How does an antibody grip a helical surface crowded with charge? The target, a DUF465 domain-containing protein from Thermodesulfobacteriales, presents glutamate, lysine and arginine among small nonpolar patches, and a binder must accommodate both their charged tips and their greasy stems. All structures and binding effects here are computed, and none is measured.

Target sequence: MDKELIRQYAEKNPEIRELFERHQSLERELENLLRRVYLTSEEEIRKKQIQKEKLALKDRIYALIKREGG

Starting antibody Fv: VH: EVQLQESGPGLVKPSQSLSLTCTVTGYSSTSVYSWNWLRQLPGNKLEWMGYILSSGSTYYNPSLKRRISITRDTSKNQFFLQLNSVTTEDTATYYCARRTLVIVPYKHYWGQGTSVTVSS VL: DIQMTQTTSSLSASLGDRVTISCRASQDINKFLNWYQQKPDGTVKLLIYYASNLESGVPSRFSGSGSGTDYSLTISNLDQDDIATYFCQQDLFPPYTFGGGTKLEIK

Here is the predicted structure of the unmutated complex.
């Protein structure tokens, strides 16, 4: 994921900015989960959901960038 | 649960502006939301009209871009549609909807809809 | 704009049947596809998001599948409460366009 490219587009597109900020927030949450020795069943579900959402956010961000760039 | 309700006049004359209010009640999580207006035209034709984001940023369907305005009053949990220069082709059932921008959790609640007729 | 096509505008089936409603996008929408149910009184609710995820409170007899440009909604064990019109919507980027709807009738 090219974060510098995304930040450049986020300056001119607030939707990209909100999606990117959400992605960064989920990245931090995932890092916290991955530091743990054991995860509860609920935490394993949350981990998988975060990974799924991060992928979907990345795909949507790049689709919006492609539309903007033309 | 979250509930949305549209309100406003059911009859508007051609060339005037259509103004609708959506009132949001009930529990809201701290997710990232869009506040949307949609309409159903004759023939079951659903059209997404536009949204306003938590940031205040808006995006409008290009078919309506020059006539539509969406605004929000966060203090009253309300958001608003204004559609200018209406014609009989704007006769529709109008819906408001709030949805998360993300898929975890994904929540998308619609209002009950309000009928608006544009007629002399 | 991404066009969404539901080629079947109406469908008639019996209680207990299994039906499949199709939806096609004019370009790859990468599973950003929602299914909605509109009851005869006009109320709309989300059934399926991201092509295959069941919304909270929706019966498990509803399921979604597909990828790329081709998606489907399957309703198993049809119930009287399933009388409605079903819409697909692409959710990749605005304008978020809808299919023309498929009206389901129980005979």
């Amino acid at each position: 994921m090219d974060k510098e490219l995304i930040r450049q587009y986020a300056e001119k597109n607030p939707e990209i900015r909100e999606l990117f900020e959400r992605h960064q927030s989920l990245e931090r949450e995932l890092e916290n989960l991955l530091r743990r020795v054991y995860l509860t069943s609920e935490e394993e579900i949350r981990k998988k959901q975060i990974q799924k959402e991060k992928l979907a956010l990345k795909d949507r961000i790049y689709a919006l960038i492609k539309r903007e760039g033309g | 649960e979250v509930q949305l309700q549209e309100s406003g006049p059911g009859l508007v004359k051609p060339s005037q502006s259509l103004s609708l209010t959506c009132t949001v009640t009930g529990y809201s999580s701290t997710s990232v939301y869009s506040w949307n207006w949609l309409r159903q035209l004759p023939g079951n034709k659903l059209e997404w009209m536009g949204y306003i984001l938590s940031s205040g940023s808006t995006y409008y369907n290009p078919s309506l871009k020059r006539r539509i305005s969406i605004t929000r009053d966060t203090s009253k949990n309300q958001f608003f549609l204004q559609l200018n220069s209406v014609t009989t082709e704007d006769t529709a059932t109008y819906y408001c909807a709030r949805r998360t921008l993300v898929i975890v959790p994904y929540k998308h609640y619609w209002g009950q809809g309000t009928s608006v007729t544009v007629s002399s | 704009d991404i066009q969404m096509t539901q080629t079947t505008s109406s469908l008639s089936a019996s209680l207990g049947d299994r039906v499949t409603i199709s939806c096609r996008a004019s370009q790859d929408i990468n599973k950003f596809l929602n299914w909605y149910q509109q009851k005869p009184d006009g109320t709309v609710k989300l059934l399926i998001y991201y092509a295959s995820n069941l919304e909270s409170g929706v019966p498990s007899r509803f399921s979604g599948s597909g990828s790329g440009t081709d998606y489907s909604l399957t309703i198993s064990n049809l119930d009287q409460d399933d009388i409605a019109t079903y819409f697909c919507q692409q959710d990749l980027f605005p304008p978020y366009t809808f299919g023309g709807g498929t009206k389901l009738e129980i005979k």

H: marks the antibody's heavy chain and L: its light chain; residues without a prefix belong to the target. Numbering is sequential along each chain. Each variant is built on, and compared with, the best so far, called the working design.

What is the net effect on binding of L:P94V?

Prediction: A net loss. The backbone of this CDR-L3 proline hydrogen-bonds to R67. The valine variant cannot be placed with confidence, so its contacts are uncertain, but proline's rigid ring may hold the loop in a useful shape.

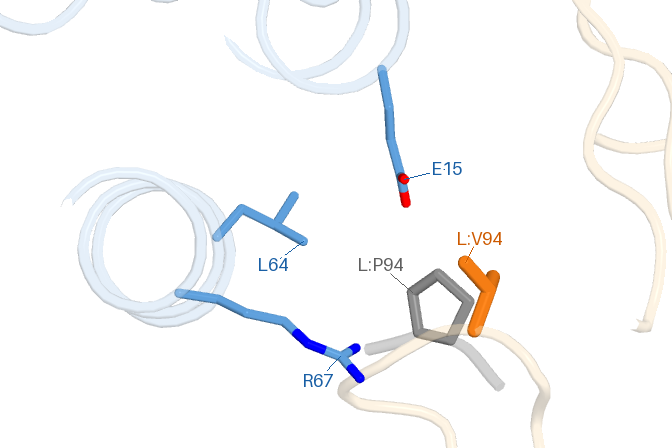
L:P94V near E15, L64 and R67, with the old side chain gray, the new one orange and target residues blue. In every panel, a dashed line is a polar contact in that particular model; the description keeps to bonds found in a majority of the models.

Should we expect L:N30L to boost binding?

Prediction: Yes, a boost is likely. The CDR-L1 asparagine has no lasting contact, whereas leucine packs against D59, presumably covering the carbon part of that residue. Although H:V102 loses its contact with E53, the swap joins the working design.

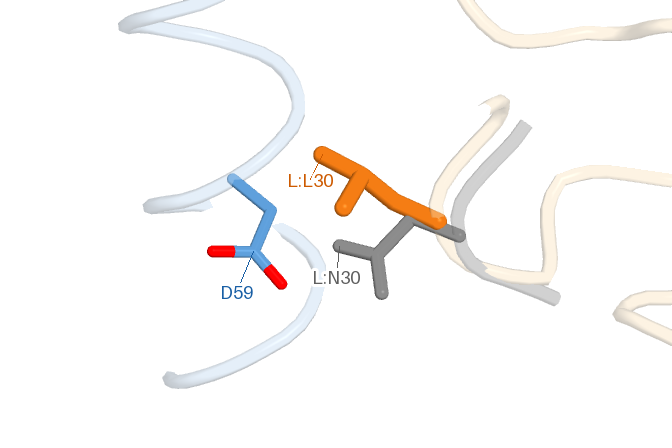
L:N30L beside D59.

Does the H:Y51L variant gain or lose affinity?

Prediction: It loses affinity. This CDR-H2 tyrosine both packs on E15 and hydrogen-bonds to it. Leucine, shorter and without a hydroxyl, does neither, and new hydrogen bonds elsewhere to N13 and E53 apparently fail to compensate.

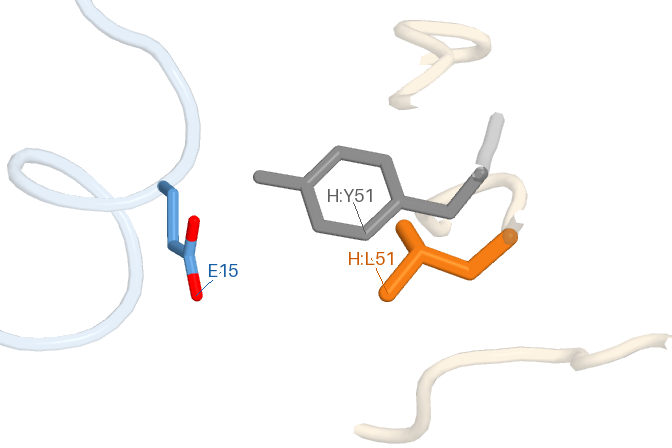
H:Y51L beside E15.

Quick check on L:Y50T: gain, loss or wash?

Prediction: Loss. The CDR-L2 tyrosine rests on A56, which threonine seems too short to reach. Heavy-chain contacts around E15, E18 and R22 also rearrange, so the cost may extend beyond the missing ring.

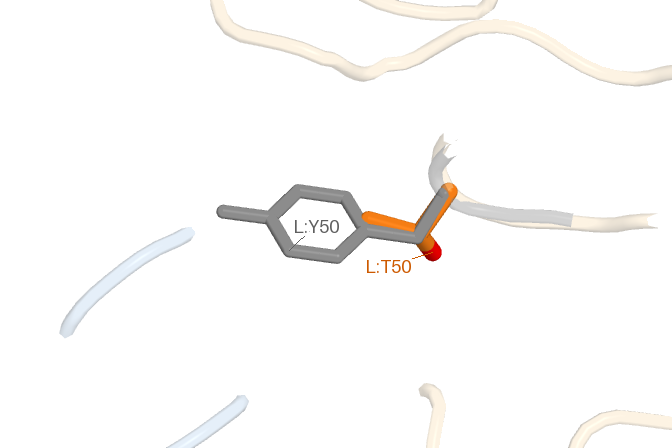
L:Y50T, with the old binder laid onto the new pose and no target residue near enough to draw.

Tighter or looser binding after H:Y59G+L:F93E?

Prediction: Looser. In CDR-H2, H:Y59 only grazes R67, and glycine makes no steady contact. In CDR-L3, L:F93 packs on A63 and R67, while glutamate merely brushes A63 and forms no salt bridge with the arginine. Lost nonpolar packing is a plausible cause, but the two swaps cannot be judged separately.

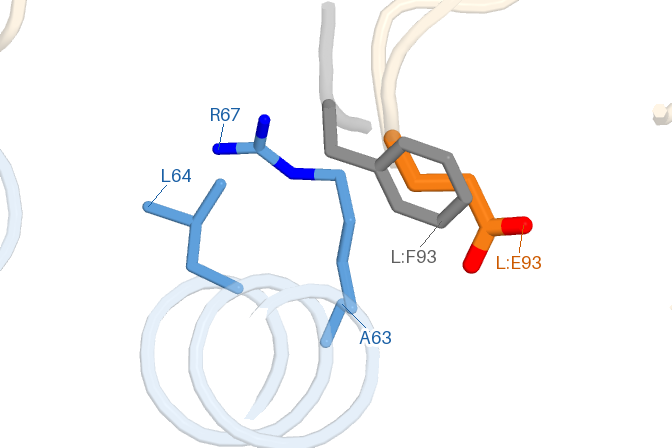
The L:F93E swap of this pair, near A63, L64 and R67.

What does H:I103T do to binding overall?

Prediction: Essentially nothing. The CDR-H3 isoleucine packs on A56, which the smaller threonine hardly reaches. The pose shifts, trading some heavy-chain contacts around E15, E18 and R22 for others, perhaps offsetting the loss. The working design keeps isoleucine.

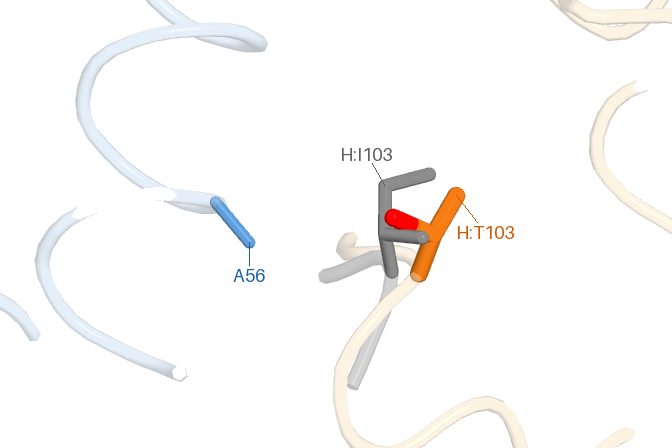
H:I103T beside A56, with the old binder laid onto the new pose.

Is H:L101Q likely to improve binding?

Prediction: No, expect a decline. This CDR-H3 leucine packs against E18. Glutamine gives that up and shows a backbone hydrogen bond to R60, suggesting that a nonpolar side chain is worth more here than the added bond.

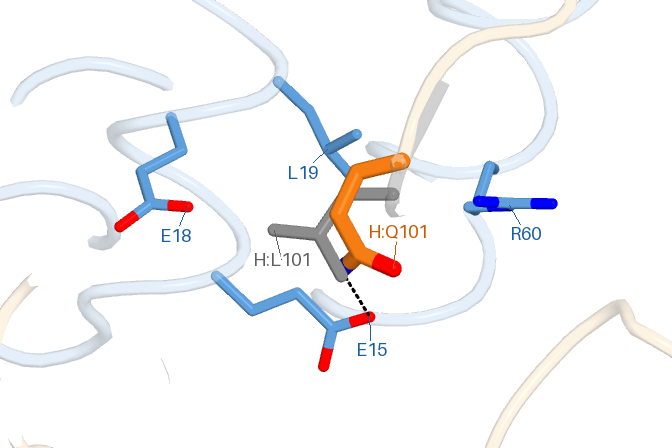
H:L101Q among E15, E18, L19 and R60.

Does affinity rise or fall with L:F93W?

Prediction: It falls. Tryptophan packs on A63 and R67 just as phenylalanine does, so the contacts do not explain the result. The larger ring may simply fit less comfortably.

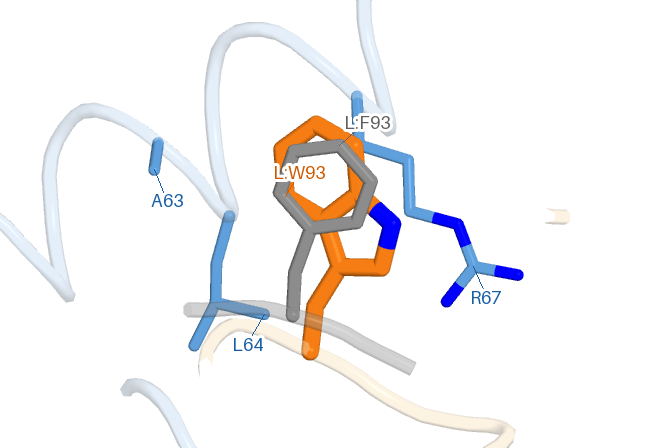
L:F93W near A63, L64 and R67.

Gain, loss or wash for H:S57F?

Prediction: Gain. The CDR-H2 serine touches P14; phenylalanine keeps that contact and extends to N13. An aromatic face is a natural partner for a proline ring and probably buries more surface. The swap is carried forward.

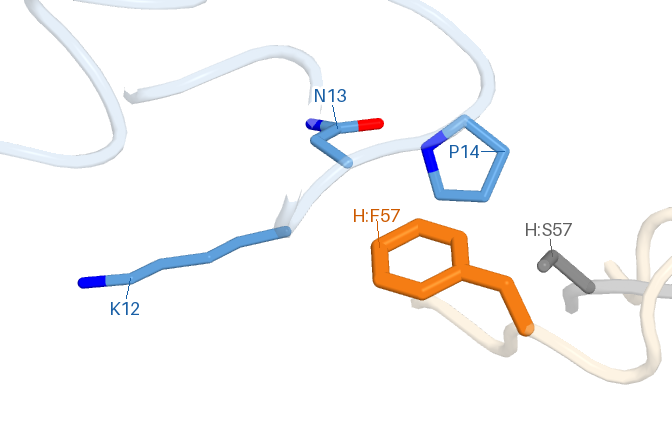
H:S57F near K12, N13 and P14.

Is binding tighter or looser with H:L101G+L:D91G?

Prediction: Looser. H:L101 now packs on both E15 and E18, and glycine holds neither. Position L:91 in CDR-L3 only skims R60 before and after. H:V102 picks up L19 and L57, but packing by H:V32, H:Y51 and H:L53 is lost. The missing leucine is a reasonable suspect, though either glycine could unsettle its loop.

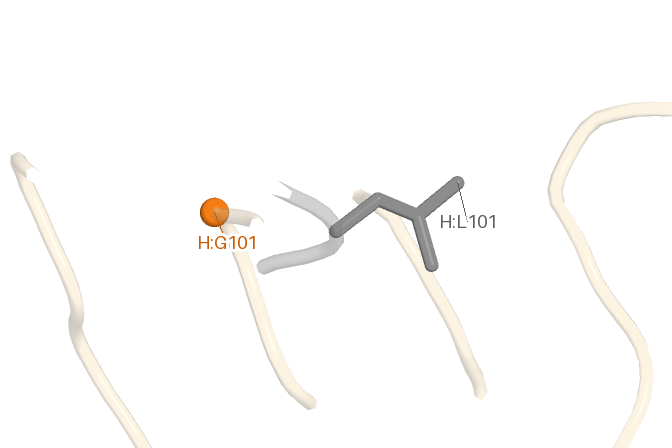
The H:L101G swap of this pair, with the old binder laid onto the new pose and no target residue in drawing range.

What is the net effect of H:L101F?

Prediction: A net loss in binding. Phenylalanine retains E15 and E18, adds L19 and makes a backbone hydrogen bond to R60, while L:F93 gains L64. These richer contacts do not account for the decline. With glutamine also faring worse, the position seems to need leucine's shape as well as its nonpolar character.

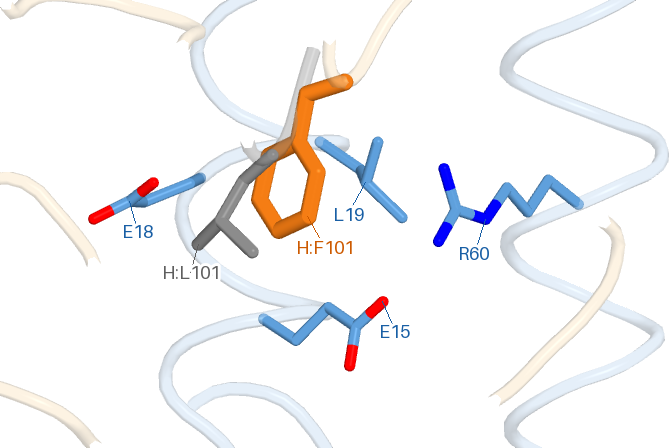
H:L101F among E15, E18, L19 and R60.

Should we expect a boost from L:F93L?

Prediction: No, expect little change. Leucine preserves the packing on A63 and R67 and adds L64. A moderately sized hydrophobic side chain appears sufficient, aromatic or not. Phenylalanine stays.

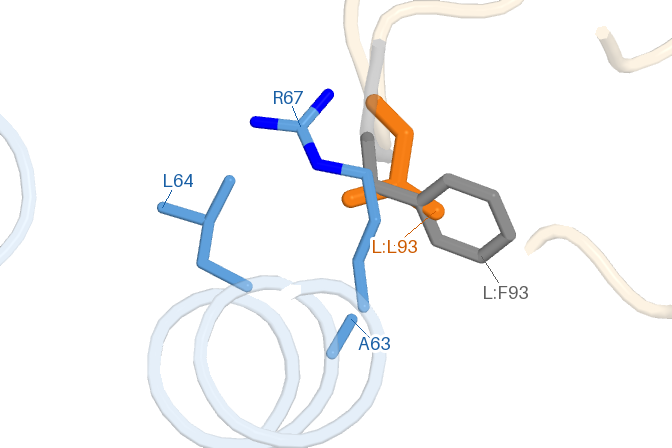
L:F93L near A63, L64 and R67.

Does the H:V104F variant gain or lose affinity?

Prediction: It gains affinity. The CDR-H3 valine packs on E53, and phenylalanine spans both E53 and K52. The long stems of these charged residues probably offer the ring a nonpolar resting place. The working design takes this swap.

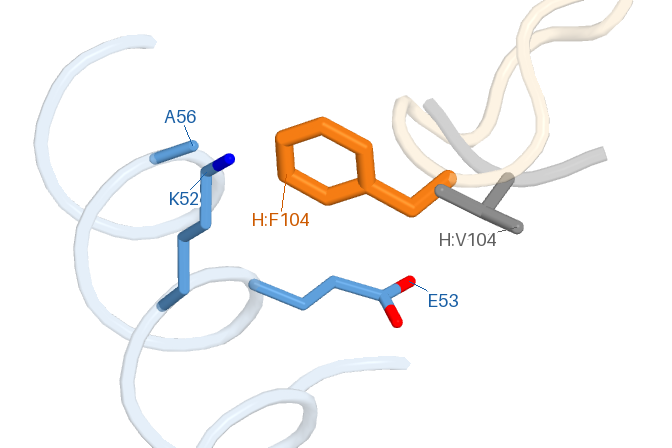
H:V104F near K52, E53 and A56.

Quick check on H:V102I: gain, loss or wash?

Prediction: Wash. Valine and isoleucine both pack on R22 from CDR-H3, and the extra carbon finds no new partner. Valine remains.

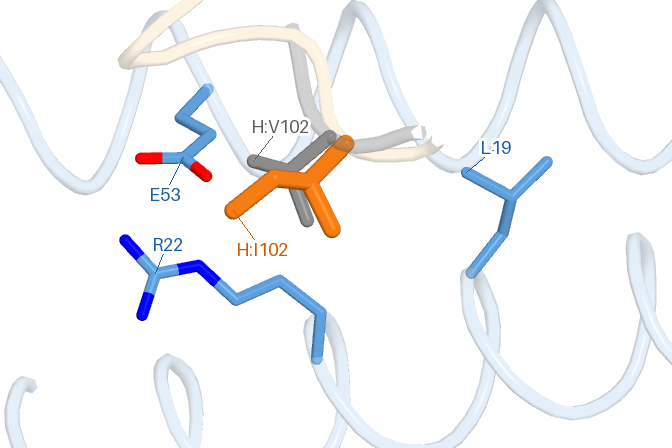
H:V102I near L19, R22 and E53.

Tighter or looser after H:R99P?

Prediction: Much looser. This CDR-H3 arginine forms a salt bridge with E15, despite lying near the like charge of R60. Proline has no steady target contact. H:L53 and H:L101 also lose E15 and H:V32 loses E18, although new contacts with E18 and A56 appear. Both the broken bridge and proline's constraint on the backbone may contribute.

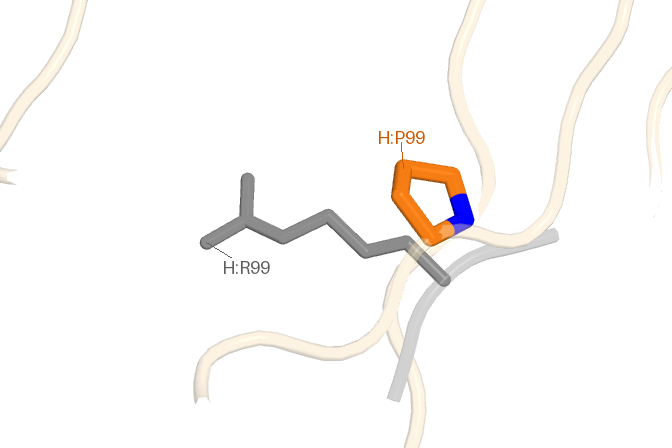
H:R99P, with the old binder laid onto the new pose and no target residue close enough to show.

How does L:Y96W change binding on balance?

Prediction: No appreciable effect. The CDR-L3 tyrosine hydrogen-bonds to E15 and R60, whereas tryptophan just grazes E15. Meanwhile L:D91 forms a salt bridge with R60, H:I103 packs on R60 and L:F32 reaches D59, which may make up the difference. Tyrosine is retained.

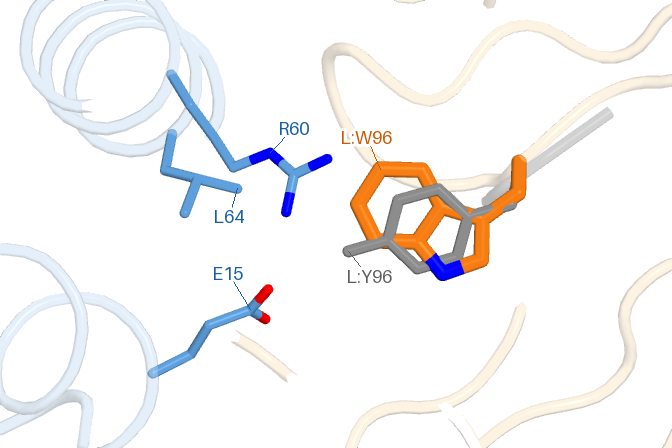
L:Y96W near E15, R60 and L64.

Is H:Y59L likely to strengthen binding?

Prediction: No, expect it to stay about level. Tyrosine's glancing contact with R67 disappears with leucine and seems to matter little. The swap is not kept.

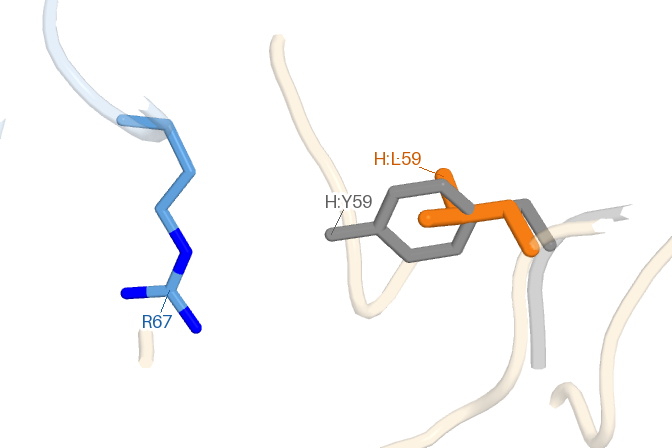
H:Y59L near R67.

Does affinity rise or fall with H:V102Y+H:I103P?

Prediction: It rises. Tyrosine takes over valine's packing on R22. Proline keeps isoleucine's contacts with A56 and L57 and adds E53, while neighbouring H:F104 gains A56. A broad ring against arginine and a stiffer CDR-H3 could each help, but neither swap is tested alone. Both are adopted.

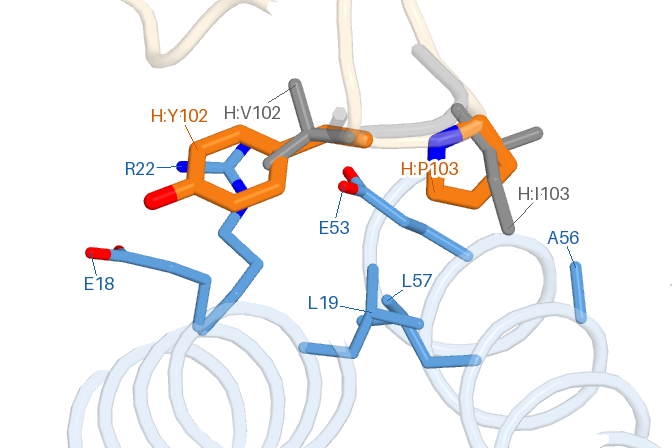
H:V102Y+H:I103P among E18, L19, R22, E53, A56 and L57.

The best design overall combines L:N30L, H:S57F, H:V104F and H:V102Y+H:I103P. Its modelled interface is confident, and it is predicted to bind far better than the starting antibody.

Final sequence: VH: EVQLQESGPGLVKPSQSLSLTCTVTGYSSTSVYSWNWLRQLPGNKLEWMGYILSSGFTYYNPSLKRRISITRDTSKNQFFLQLNSVTTEDTATYYCARRTLYPFPYKHYWGQGTSVTVSS VL: DIQMTQTTSSLSASLGDRVTISCRASQDILKFLNWYQQKPDGTVKLLIYYASNLESGVPSRFSGSGSGTDYSLTISNLDQDDIATYFCQQDLFPPYTFGGGTKLEIK

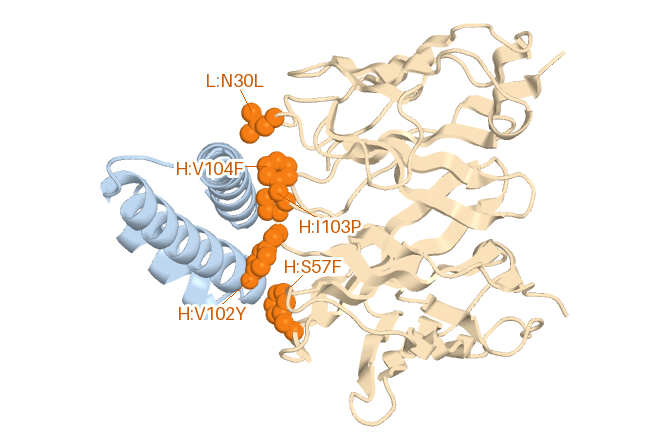
The final complex, with the target pale blue, the binder pale orange and side chains that differ from the start as orange spheres.

What, then, does this target want from a binder?

The predictions favor a polar anchor at E15, with arginine at H:99 for the salt bridge and tyrosine at H:51 for a hydrogen bond and packing. Beside it they favor leucine at H:101 against E15 and E18, and they prefer keeping L:Y50 over A56 and L:P94 by R67.

Around that core, they favor nonpolar cover, even on charged residues: leucine at L:30 on D59, phenylalanine at H:57 on P14 and at H:104 across K52 and E53, and the H:Y102 and H:P103 pair against R22, E53, A56 and L57. Phenylalanine or leucine suits L:93, over A63 and R67, while H:59 and L:96 tolerate the single swaps tried.

They argue against stripping partners from E15, shrinking L:Y50, replacing L:P94 with valine, making H:101 polar, and enlarging H:101 or L:93. Extra contacts alone do not ensure better predicted binding; the side chain also has to fit.